The target is a RusA family crossover junction endodeoxyribonuclease from Clostridia, with this sequence: MAKFKPSEPYKSGVRLITKWCFPRGKHQDGEYRTTKPDTDNLQKMLKDCMTALGFWSDDAFVASEICEKFWAEVSGIYIKVEML
The starting binder is a nanobody, each chain here being numbered straight through from its first residue: EVQLLESGGGLVQPGGSLRLSCAASGRTSNIVAMGWFRQAPGKGREFVATITMITGNPYYGDSVKGRFTISRDNSKNTAYLQMNSLRAEDTAVYYCAALRLPSGSSVDVYFEFYWGQGTQVTVSS

Computed backbone of the complex, before any changes:
């Protein structure tokens, strides 16, 4: 059973999987976005939010990070946290 | 469920300043970040700036760092973008964006991304 936000912060390393979905306009739904924005600032902001919300005590626990950008019909961020 | 109302765009000369505002309404209690992207003619949306609503930590794209300042007022669910030292290459439609974490007991996580209608910024002599 996958847990997104545990009742206690994660205490071991995790893999953070994120899919950033932007409004597609003329692009196909699910097409990889290969243009800006730069992902490093977006991922820093997301991890700061998740730390503040109590997913972990320190984002240093995020030992693995997978970030993909897409054009999509439904915009949003899909997130999975896997324990290592 | 979240509506974003943008304001503050316009025409300005190079070196000038503008201040954009974006006010969120509707289901605003779980907005965790707000910011701006911009889209110049013939280009995709470029990240400009975001601010975390909980901590107030700002993040900037490289092309605007040092010239733009993002801030927020949590009591109004509003973000502000102060744009200084404007250049012709800053000409774009600026889209406010908000990131919302819906409450509830979900097995998977989905942060909702909301977009404003865009406001035109034109930097021209």
């Amino acid at each position: 059973m996958a847990k997104f936000k545990p009742s206690e912060p994660y205490k071991s390393g995790v893999r953070l999987i994120t899919k950033w979905c932007f409004p597609r306009g003329k692009h196909q739904d699910g097409e990889y976005r290969t243009t800006k924005p730069d992902t490093d600032n977006l991922q820093k902001m997301l991890k700061d939010c998740m730390t503040a919300l109590g997913f972990w005590s320190d984002d240093a626990f995020v030992a693995s990070e997978i970030c993909e950008k897409f054009w999509a019909e439904v915009s949003g961020i899909y997130i999975k946290v896997e324990m290592l | 469920e979240v509506q974003l109302l943008e304001s503050g765009g316009g025409l300005v000369q190079p070196g000038g300043s503008l201040r954009l505002s974006c006010a969120a309404s509707g289901r605003t209690s779980n907005i965790v970040a707000m910011g701006w992207f911009r889209q110049a003619p013939g280009k995709g949306r470029e990240f400009v700036a975001t601010i975390t609503m909980i901590t107030g930590n700002p993040y900037y794209g490289d092309s605007v760092k040092g010239r733009f300042t993002i801030s927020r007022d949590n009591s109004k669910n509003t973000a502000y973008l102060q744009m200084n030292s404007l250049r012709a290459e800053d000409t774009a439609v600026y889209y406010c964006a908000a990131l919302r974490l819906p409450s509830g007991s979900s097995v998977d996580v989905y942060f909702e991304f909301y977009w404003g209608q865009g406001t035109q910024v034109t930097v021209s002599s």
Every structure and every verdict below is computed: the verdicts reflect how good the modelled interface looks, and no experiment stands behind them.

The first step is V109->W, in the long CDR3 loop of the nanobody. The predicted effect is neutral, so the starting design remains the working design. In the starting model, V109 has no contact we can read with confidence. W109 does: it packs against K5, P6, F55 and V81 of the target, its side chain hydrogen-bonds to the backbone of F4, and its own backbone pairs with I79. A large aromatic can evidently be modelled here, but these contacts bring no predicted gain.

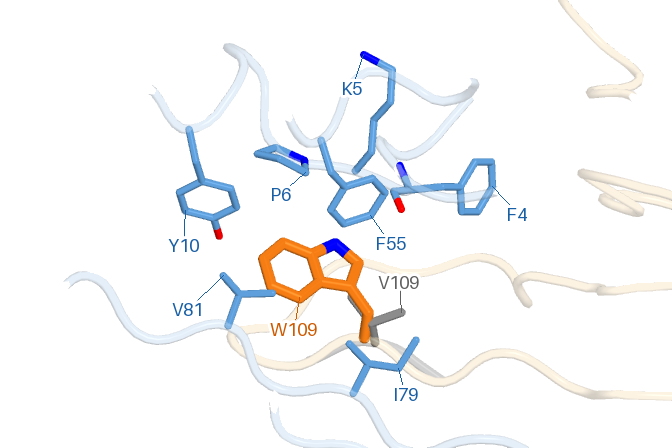
Close-up of V109->W, with the old side chain in gray, the new one in orange and target residues, including F4, K5, F55 and I79, in blue. In every panel, a dashed line is a polar contact in that particular model; the description keeps to bonds found in a majority of the models.

Next comes F113->N, near the end of CDR3. It is predicted to weaken binding, and the starting design stays. Neither F113 nor N113 is placed reliably enough to read its contacts, so the models don't show why. What we can say is that a greasy aromatic gives way to a small polar amide, which may be a poor trade if this position faces a nonpolar surface.

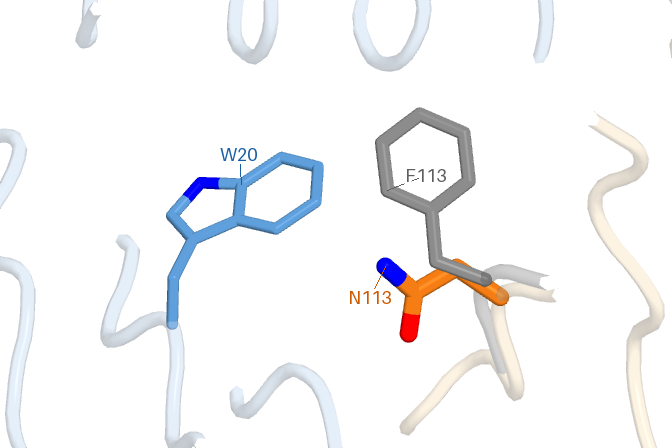
F113->N, with the old binder laid onto the new pose and W20 of the target drawn.

The next step makes two replacements side by side in CDR3, Y110->R and F111->Y. There is no predicted change, and the working design is still the starting one. Contacts at both positions are too uncertain to interpret, before and after. The pair puts a positive charge at 110 and adds a hydroxyl at 111; one could be offsetting the other, and nothing here separates them.

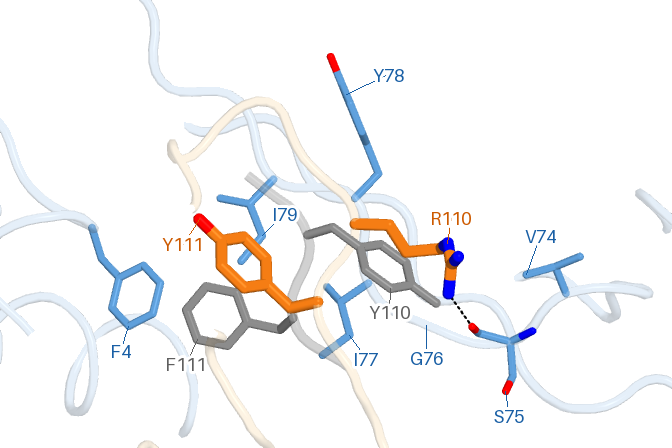
Y110->R and F111->Y, with target residues F4 and V74 through I79 drawn.

Now position 110 again, this time alone: Y110->F. This is a predicted gain, and F110 enters the working design. The ring now has a readable place, lying along a stretch of the target from V74 and S75 in a loop to G76, I77 and Y78 in a strand. The replacement removes only a hydroxyl, so a likely reason is that a purely nonpolar ring is easier to bury against this stretch.

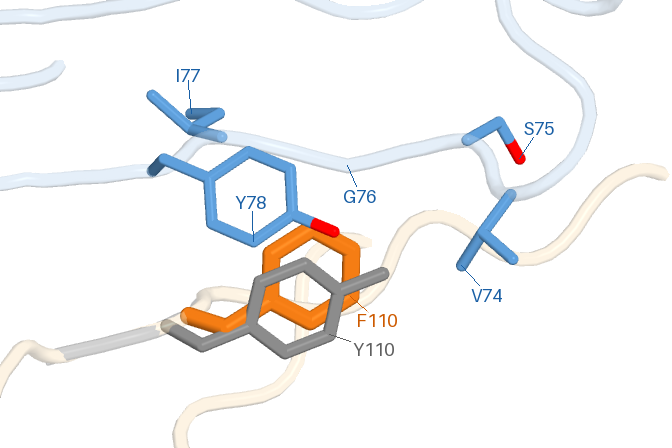
Y110->F, with target residues V74, S75, G76, I77 and Y78 drawn.

Three residues earlier in CDR3, the replacement is V107->T. The predicted effect is positive, and T107 is carried forward. V107 only grazes F4 of the target, and T107 has no lasting contact at all. Elsewhere, F111 of the binder picks up packing on L53. Since the side chain itself touches so little, the gain may come from having a polar group rather than a greasy one where the target gives no cover.

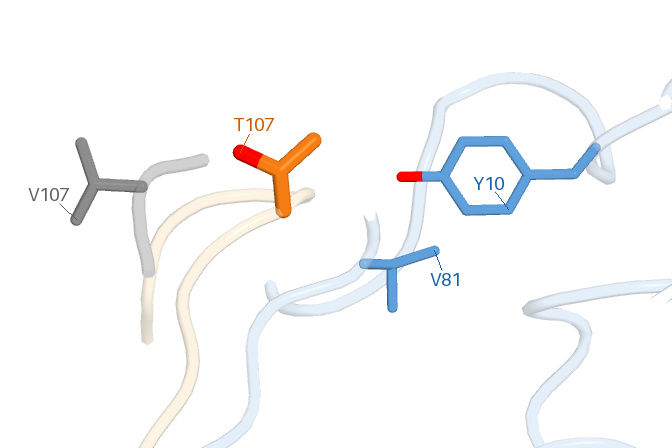
V107->T, with the old binder laid onto the new pose and target residues Y10 and V81 drawn.

The next step is F111->M, again in CDR3. It comes out level in the prediction, so F111 stays. In the working design, F111 packs on L53, I77 and I79 of the target, and its backbone pairs with I77. M111 keeps the backbone pairing and the packing on both isoleucines but loses L53. Around it, D108 gains a hydrogen bond to Y78 and packs on it, and E112 packs on V74, while F47 lets go of L42, and T52 and T55 lose their contacts with D48. Methionine is also nonpolar, which probably explains why it can stand in.

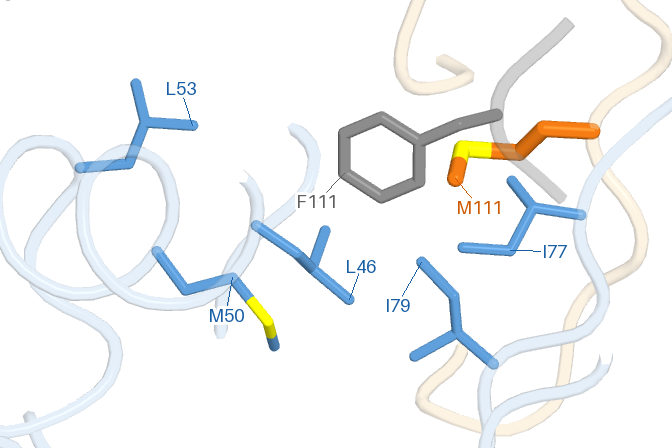
F111->M, with target residues L46, M50, L53, I77 and I79 drawn.

Back at position 107, the replacement is T107->I. It is predicted to weaken binding, and T107 is kept. Neither side chain holds a steady contact with the target, so no lost contact accounts for the result. It does agree with the earlier step here: valine and isoleucine both do worse than threonine, as expected if a greasy side chain is left uncovered.

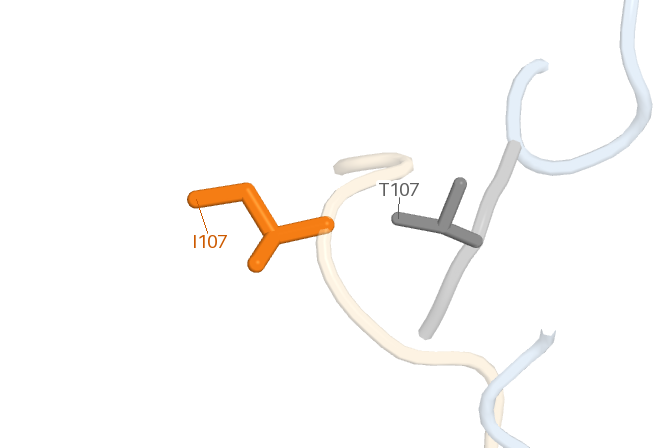
T107->I, with the old binder laid onto the new pose and no target residue close enough to be drawn.

F113 comes round again, now as F113->I. The prediction calls it even, and the working design keeps F113. The phenylalanine packs on W20, S75, G76 and I77 of the target, with its backbone paired to S75. I113 keeps only the packing on S75 and G76. Despite that thinner list, isoleucine holds level where asparagine, tested in the starting design, did not; the plain difference is that isoleucine is still nonpolar.

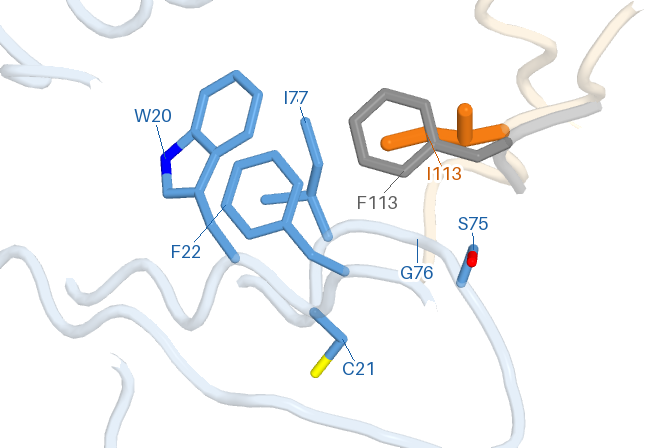
F113->I, with target residues W20, C21, F22, S75, G76 and I77 drawn.

We move to CDR2 for Y59->D. This is a predicted loss, and Y59 stays. The tyrosine packs on K44, M45 and D48 in the target's helices and hydrogen-bonds to D48. D59 forms a salt bridge with K44, but it also sits close to D48, another negative charge, and gives up M45. Repulsion from D48 and the lost ring are the likely costs, and the salt bridge doesn't appear to cover them.

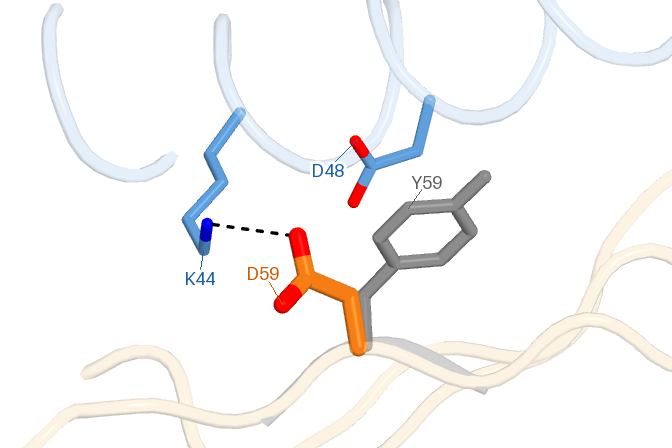
Y59->D, with the old binder laid onto the new pose and target residues K44 and D48 drawn.

In CDR3 once more, the step is S106->R. No real difference is predicted, and S106 remains. The serine makes a faint contact with F4 of the target; the arginine makes equally faint ones with A2 and K3. A long positive side chain probably has little to gain beside a lysine.

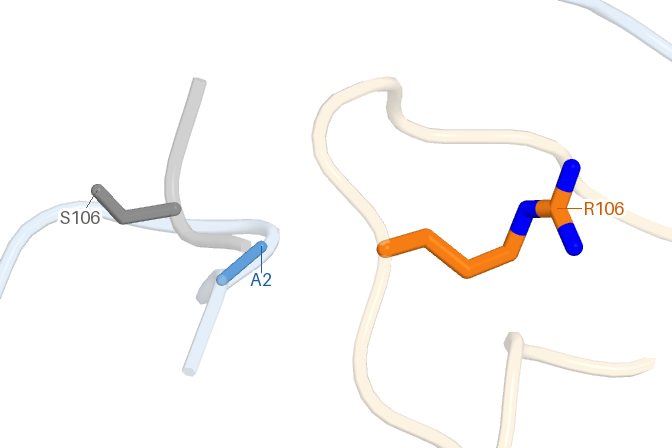
S106->R, with the old binder laid onto the new pose and target residue A2 drawn.

The following step pairs S103->G with G104->V, at neighboring CDR3 positions. Together they are predicted to weaken binding, and neither is kept. S103 and G104 each touch F4 of the target lightly, and both touches disappear, while F37 in the binder's framework gains packing on P37. One replacement removes a side chain and the other adds a greasy one, so either could be responsible, and this step can't tell us which.

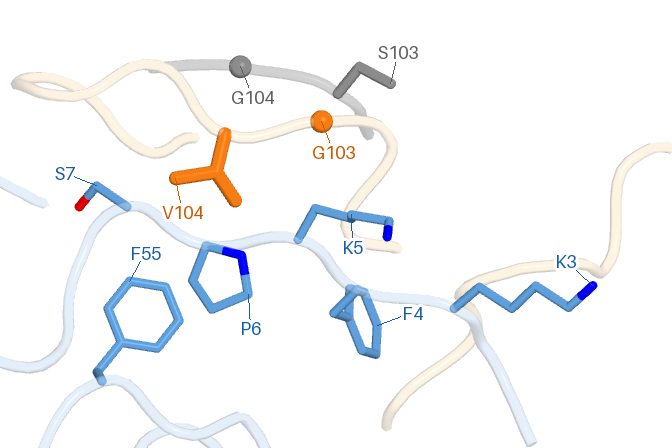
S103->G and G104->V, with target residues K3, F4, K5, P6, S7 and F55 drawn.

CDR1 gets its turn with I31->F. The predicted effect is negative, and I31 stays. Neither the isoleucine nor the phenylalanine makes a steady contact with the target, so the interface offers no explanation. The bulkier ring may disturb the binder's own loop, but that is a guess.

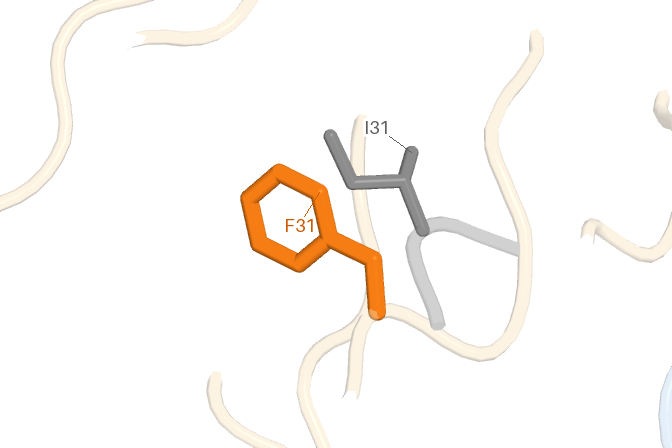
I31->F, with no target residue close enough to be drawn.

The next two replacements arrive together in CDR3: L99->F and S103->T. This is a large predicted loss, and the working design is unchanged. L99 packs on M45 and I77 of the target, and S103 brushes F4. With both replaced, neither position can be placed with confidence. A ring may be too big for the space leucine fills, though with two replacements at once the blame can't be assigned.

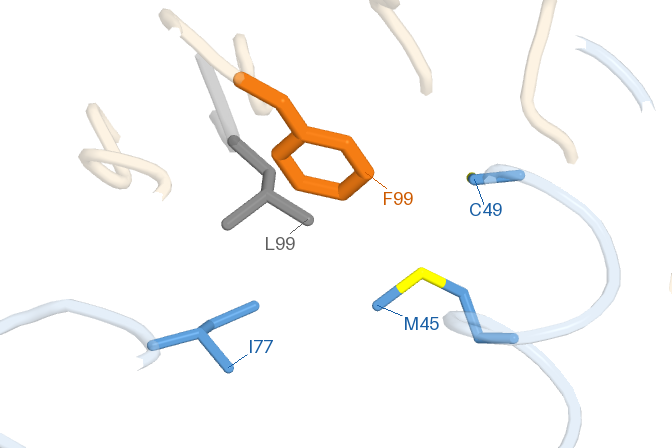
L99->F, with target residues M45, C49 and I77 drawn.

Then E112->R, late in CDR3, which reverses a charge. A large predicted gain follows, and R112 joins the working design. The local contacts hardly move: both side chains just graze S75 and G76 of the target. Elsewhere, V109 gains packing on Y78 and F111 on F4, while L99 loses M45 and I77, and F111 loses L53. That tally doesn't explain so large an effect. The change of charge is the obvious candidate, but no charged partner shows up in the contacts.

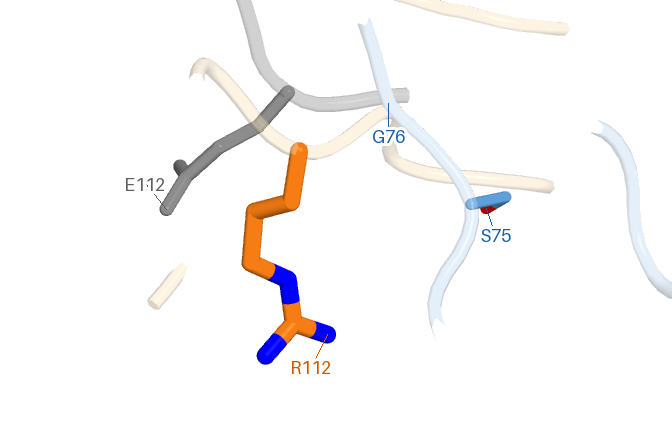
E112->R, with target residues S75 and G76 drawn.

Position 104 returns on its own, as G104->A. It is predicted to make no difference, and the glycine stays. G104 lightly touches K5 of the target; A104 touches K3 as well. Farther off, T55 packs on D48 and D62 forms a salt bridge with K36, but I54 loses L53, N57 loses its packing on D48, and Y59 loses its hydrogen bond to D48. One added methyl is a small change, and it seems to be tolerated.

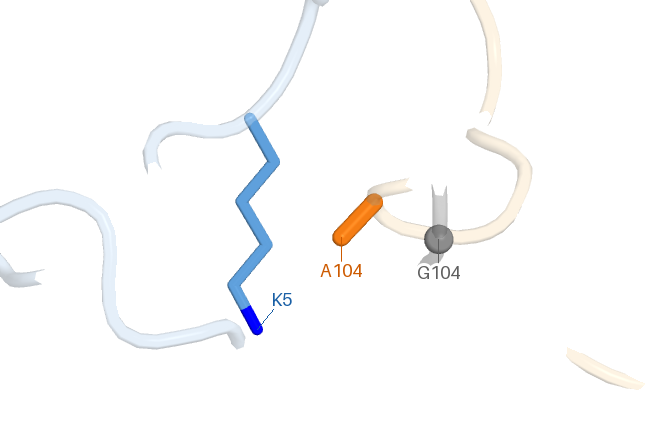
G104->A, with target residue K5 drawn.

The same G104->A now comes with I54->R, in CDR2. Again the prediction is a tie, and neither is carried forward. I54 packs on L53 of the target, and R54 packs on A52 instead. A104 loses the light touch on K5, D62 gains its salt bridge with K36, and N57 loses packing on D48. As G104->A is also neutral alone, I54->R seems to cost little, perhaps because the long arginine can still lie against the surface.

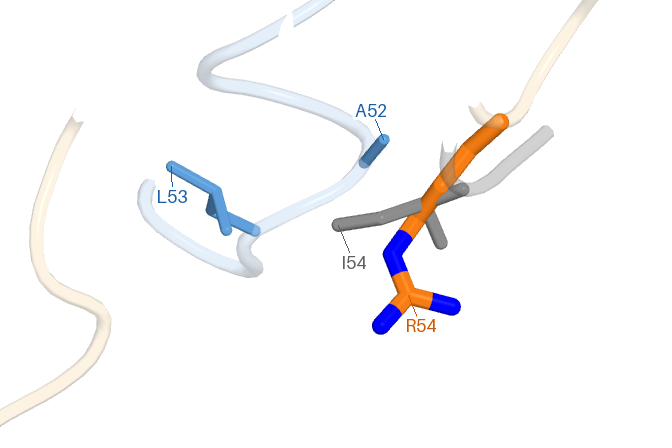
I54->R, with target residues A52 and L53 drawn.

Another pair follows: Y59->W in CDR2 and V109->T in CDR3. The two are predicted to strengthen binding, and both enter the working design. W59 packs on N41, K44 and M45 of the target, giving up the tyrosine's packing and hydrogen bond with D48. T109 keeps what V109 has, packing on Y78 and a backbone pairing with I79. T55 now packs on D48 and D62 bridges to K36, while I54 loses L53 and N57 loses its packing on D48. The broader tryptophan ring may help, but the two were never tested apart, so the credit stays shared.

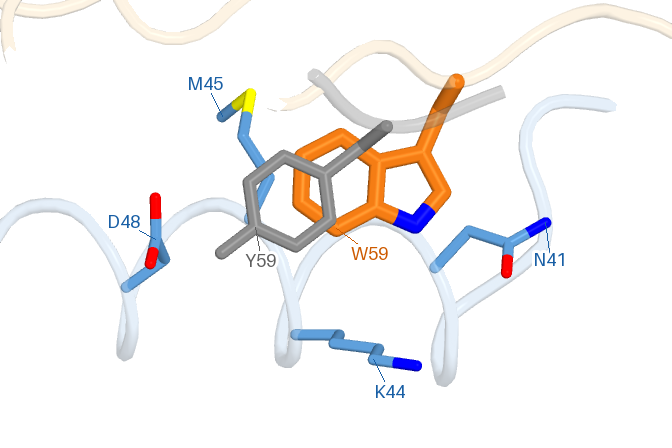
Y59->W, with target residues N41, K44, M45 and D48 drawn.

Early in CDR3, the step is L101->M. It is a predicted loss, and L101 stays. The leucine packs on F4 and L53 of the target; the methionine keeps F4 but trades L53 for L46. S105 gains a backbone pairing with F4, and A33 loses its packing on M45. Both side chains are nonpolar, so the difference may lie in shape, with the more flexible methionine settling less well.

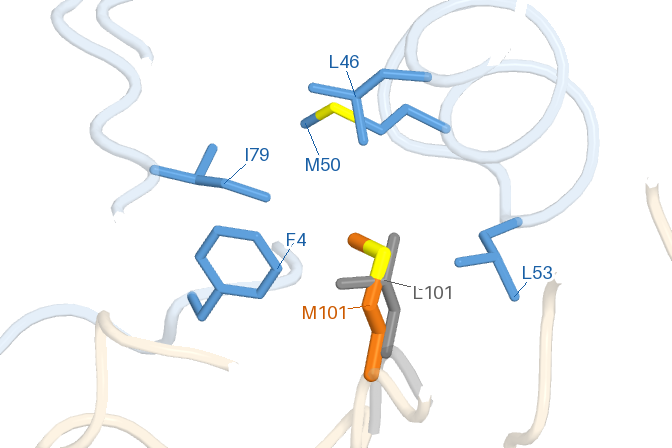
L101->M, with target residues F4, L46, M50, L53 and I79 drawn.

In CDR2, the replacement is N57->K. The predicted effect is neutral, and N57 remains. The asparagine hydrogen-bonds to D48 of the target; the lysine packs on D48 and forms a salt bridge with it. Either way D48 has a suitable partner, which may be why the two come out level.

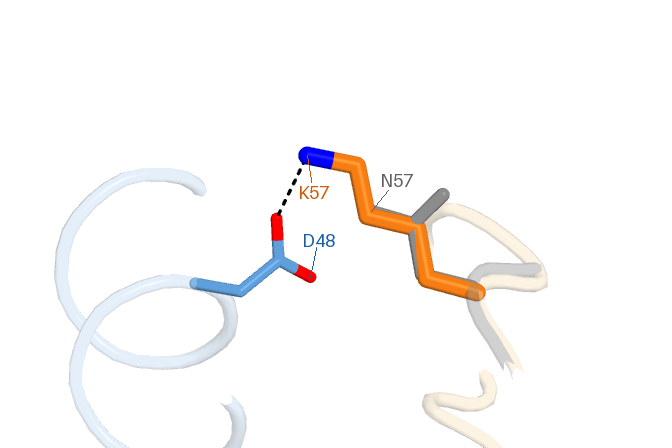
N57->K, with target residue D48 drawn.

So the overall best is the working design that gained W59 and T109, on top of F110, T107 and R112. It is predicted to be far better than the starting design, and its interface is modelled with confidence: EVQLLESGGGLVQPGGSLRLSCAASGRTSNIVAMGWFRQAPGKGREFVATITMITGNPWYGDSVKGRFTISRDNSKNTAYLQMNSLRAEDTAVYYCAALRLPSGSSTDTFFRFYWGQGTQVTVSS

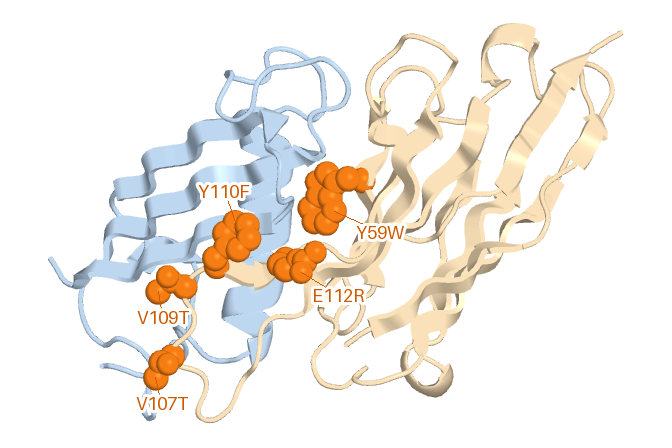
The whole final complex, with the target in pale blue, the binder in pale orange and the side chains that differ from the start as orange spheres.

What does this target want from a binder? The predictions favor a nonpolar CDR3 laid along the target's V74 to I79 stretch. Position 110 does best as phenylalanine. Position 113 needs a nonpolar side chain: phenylalanine or isoleucine, not asparagine. Position 111 accepts phenylalanine or methionine, and leucine is the better choice at 101, against F4 and L53. Leucine at 99 is also worth keeping, though its only test came alongside another replacement.

The target's helices favor a broad aromatic at 59, over K44 and M45. Tryptophan looks promising there, with the doubt that it arrived together with T109. Near D48, the binder should offer a hydrogen bond or a positive charge, as N57 and K57 do, and avoid another negative one.

At 107, threonine is favored over valine and isoleucine. At 112, arginine is strongly favored over glutamate, for reasons the contacts leave open. Finally, a position without contacts is not free to change: phenylalanine at 31 is predicted to cost binding without ever touching the target.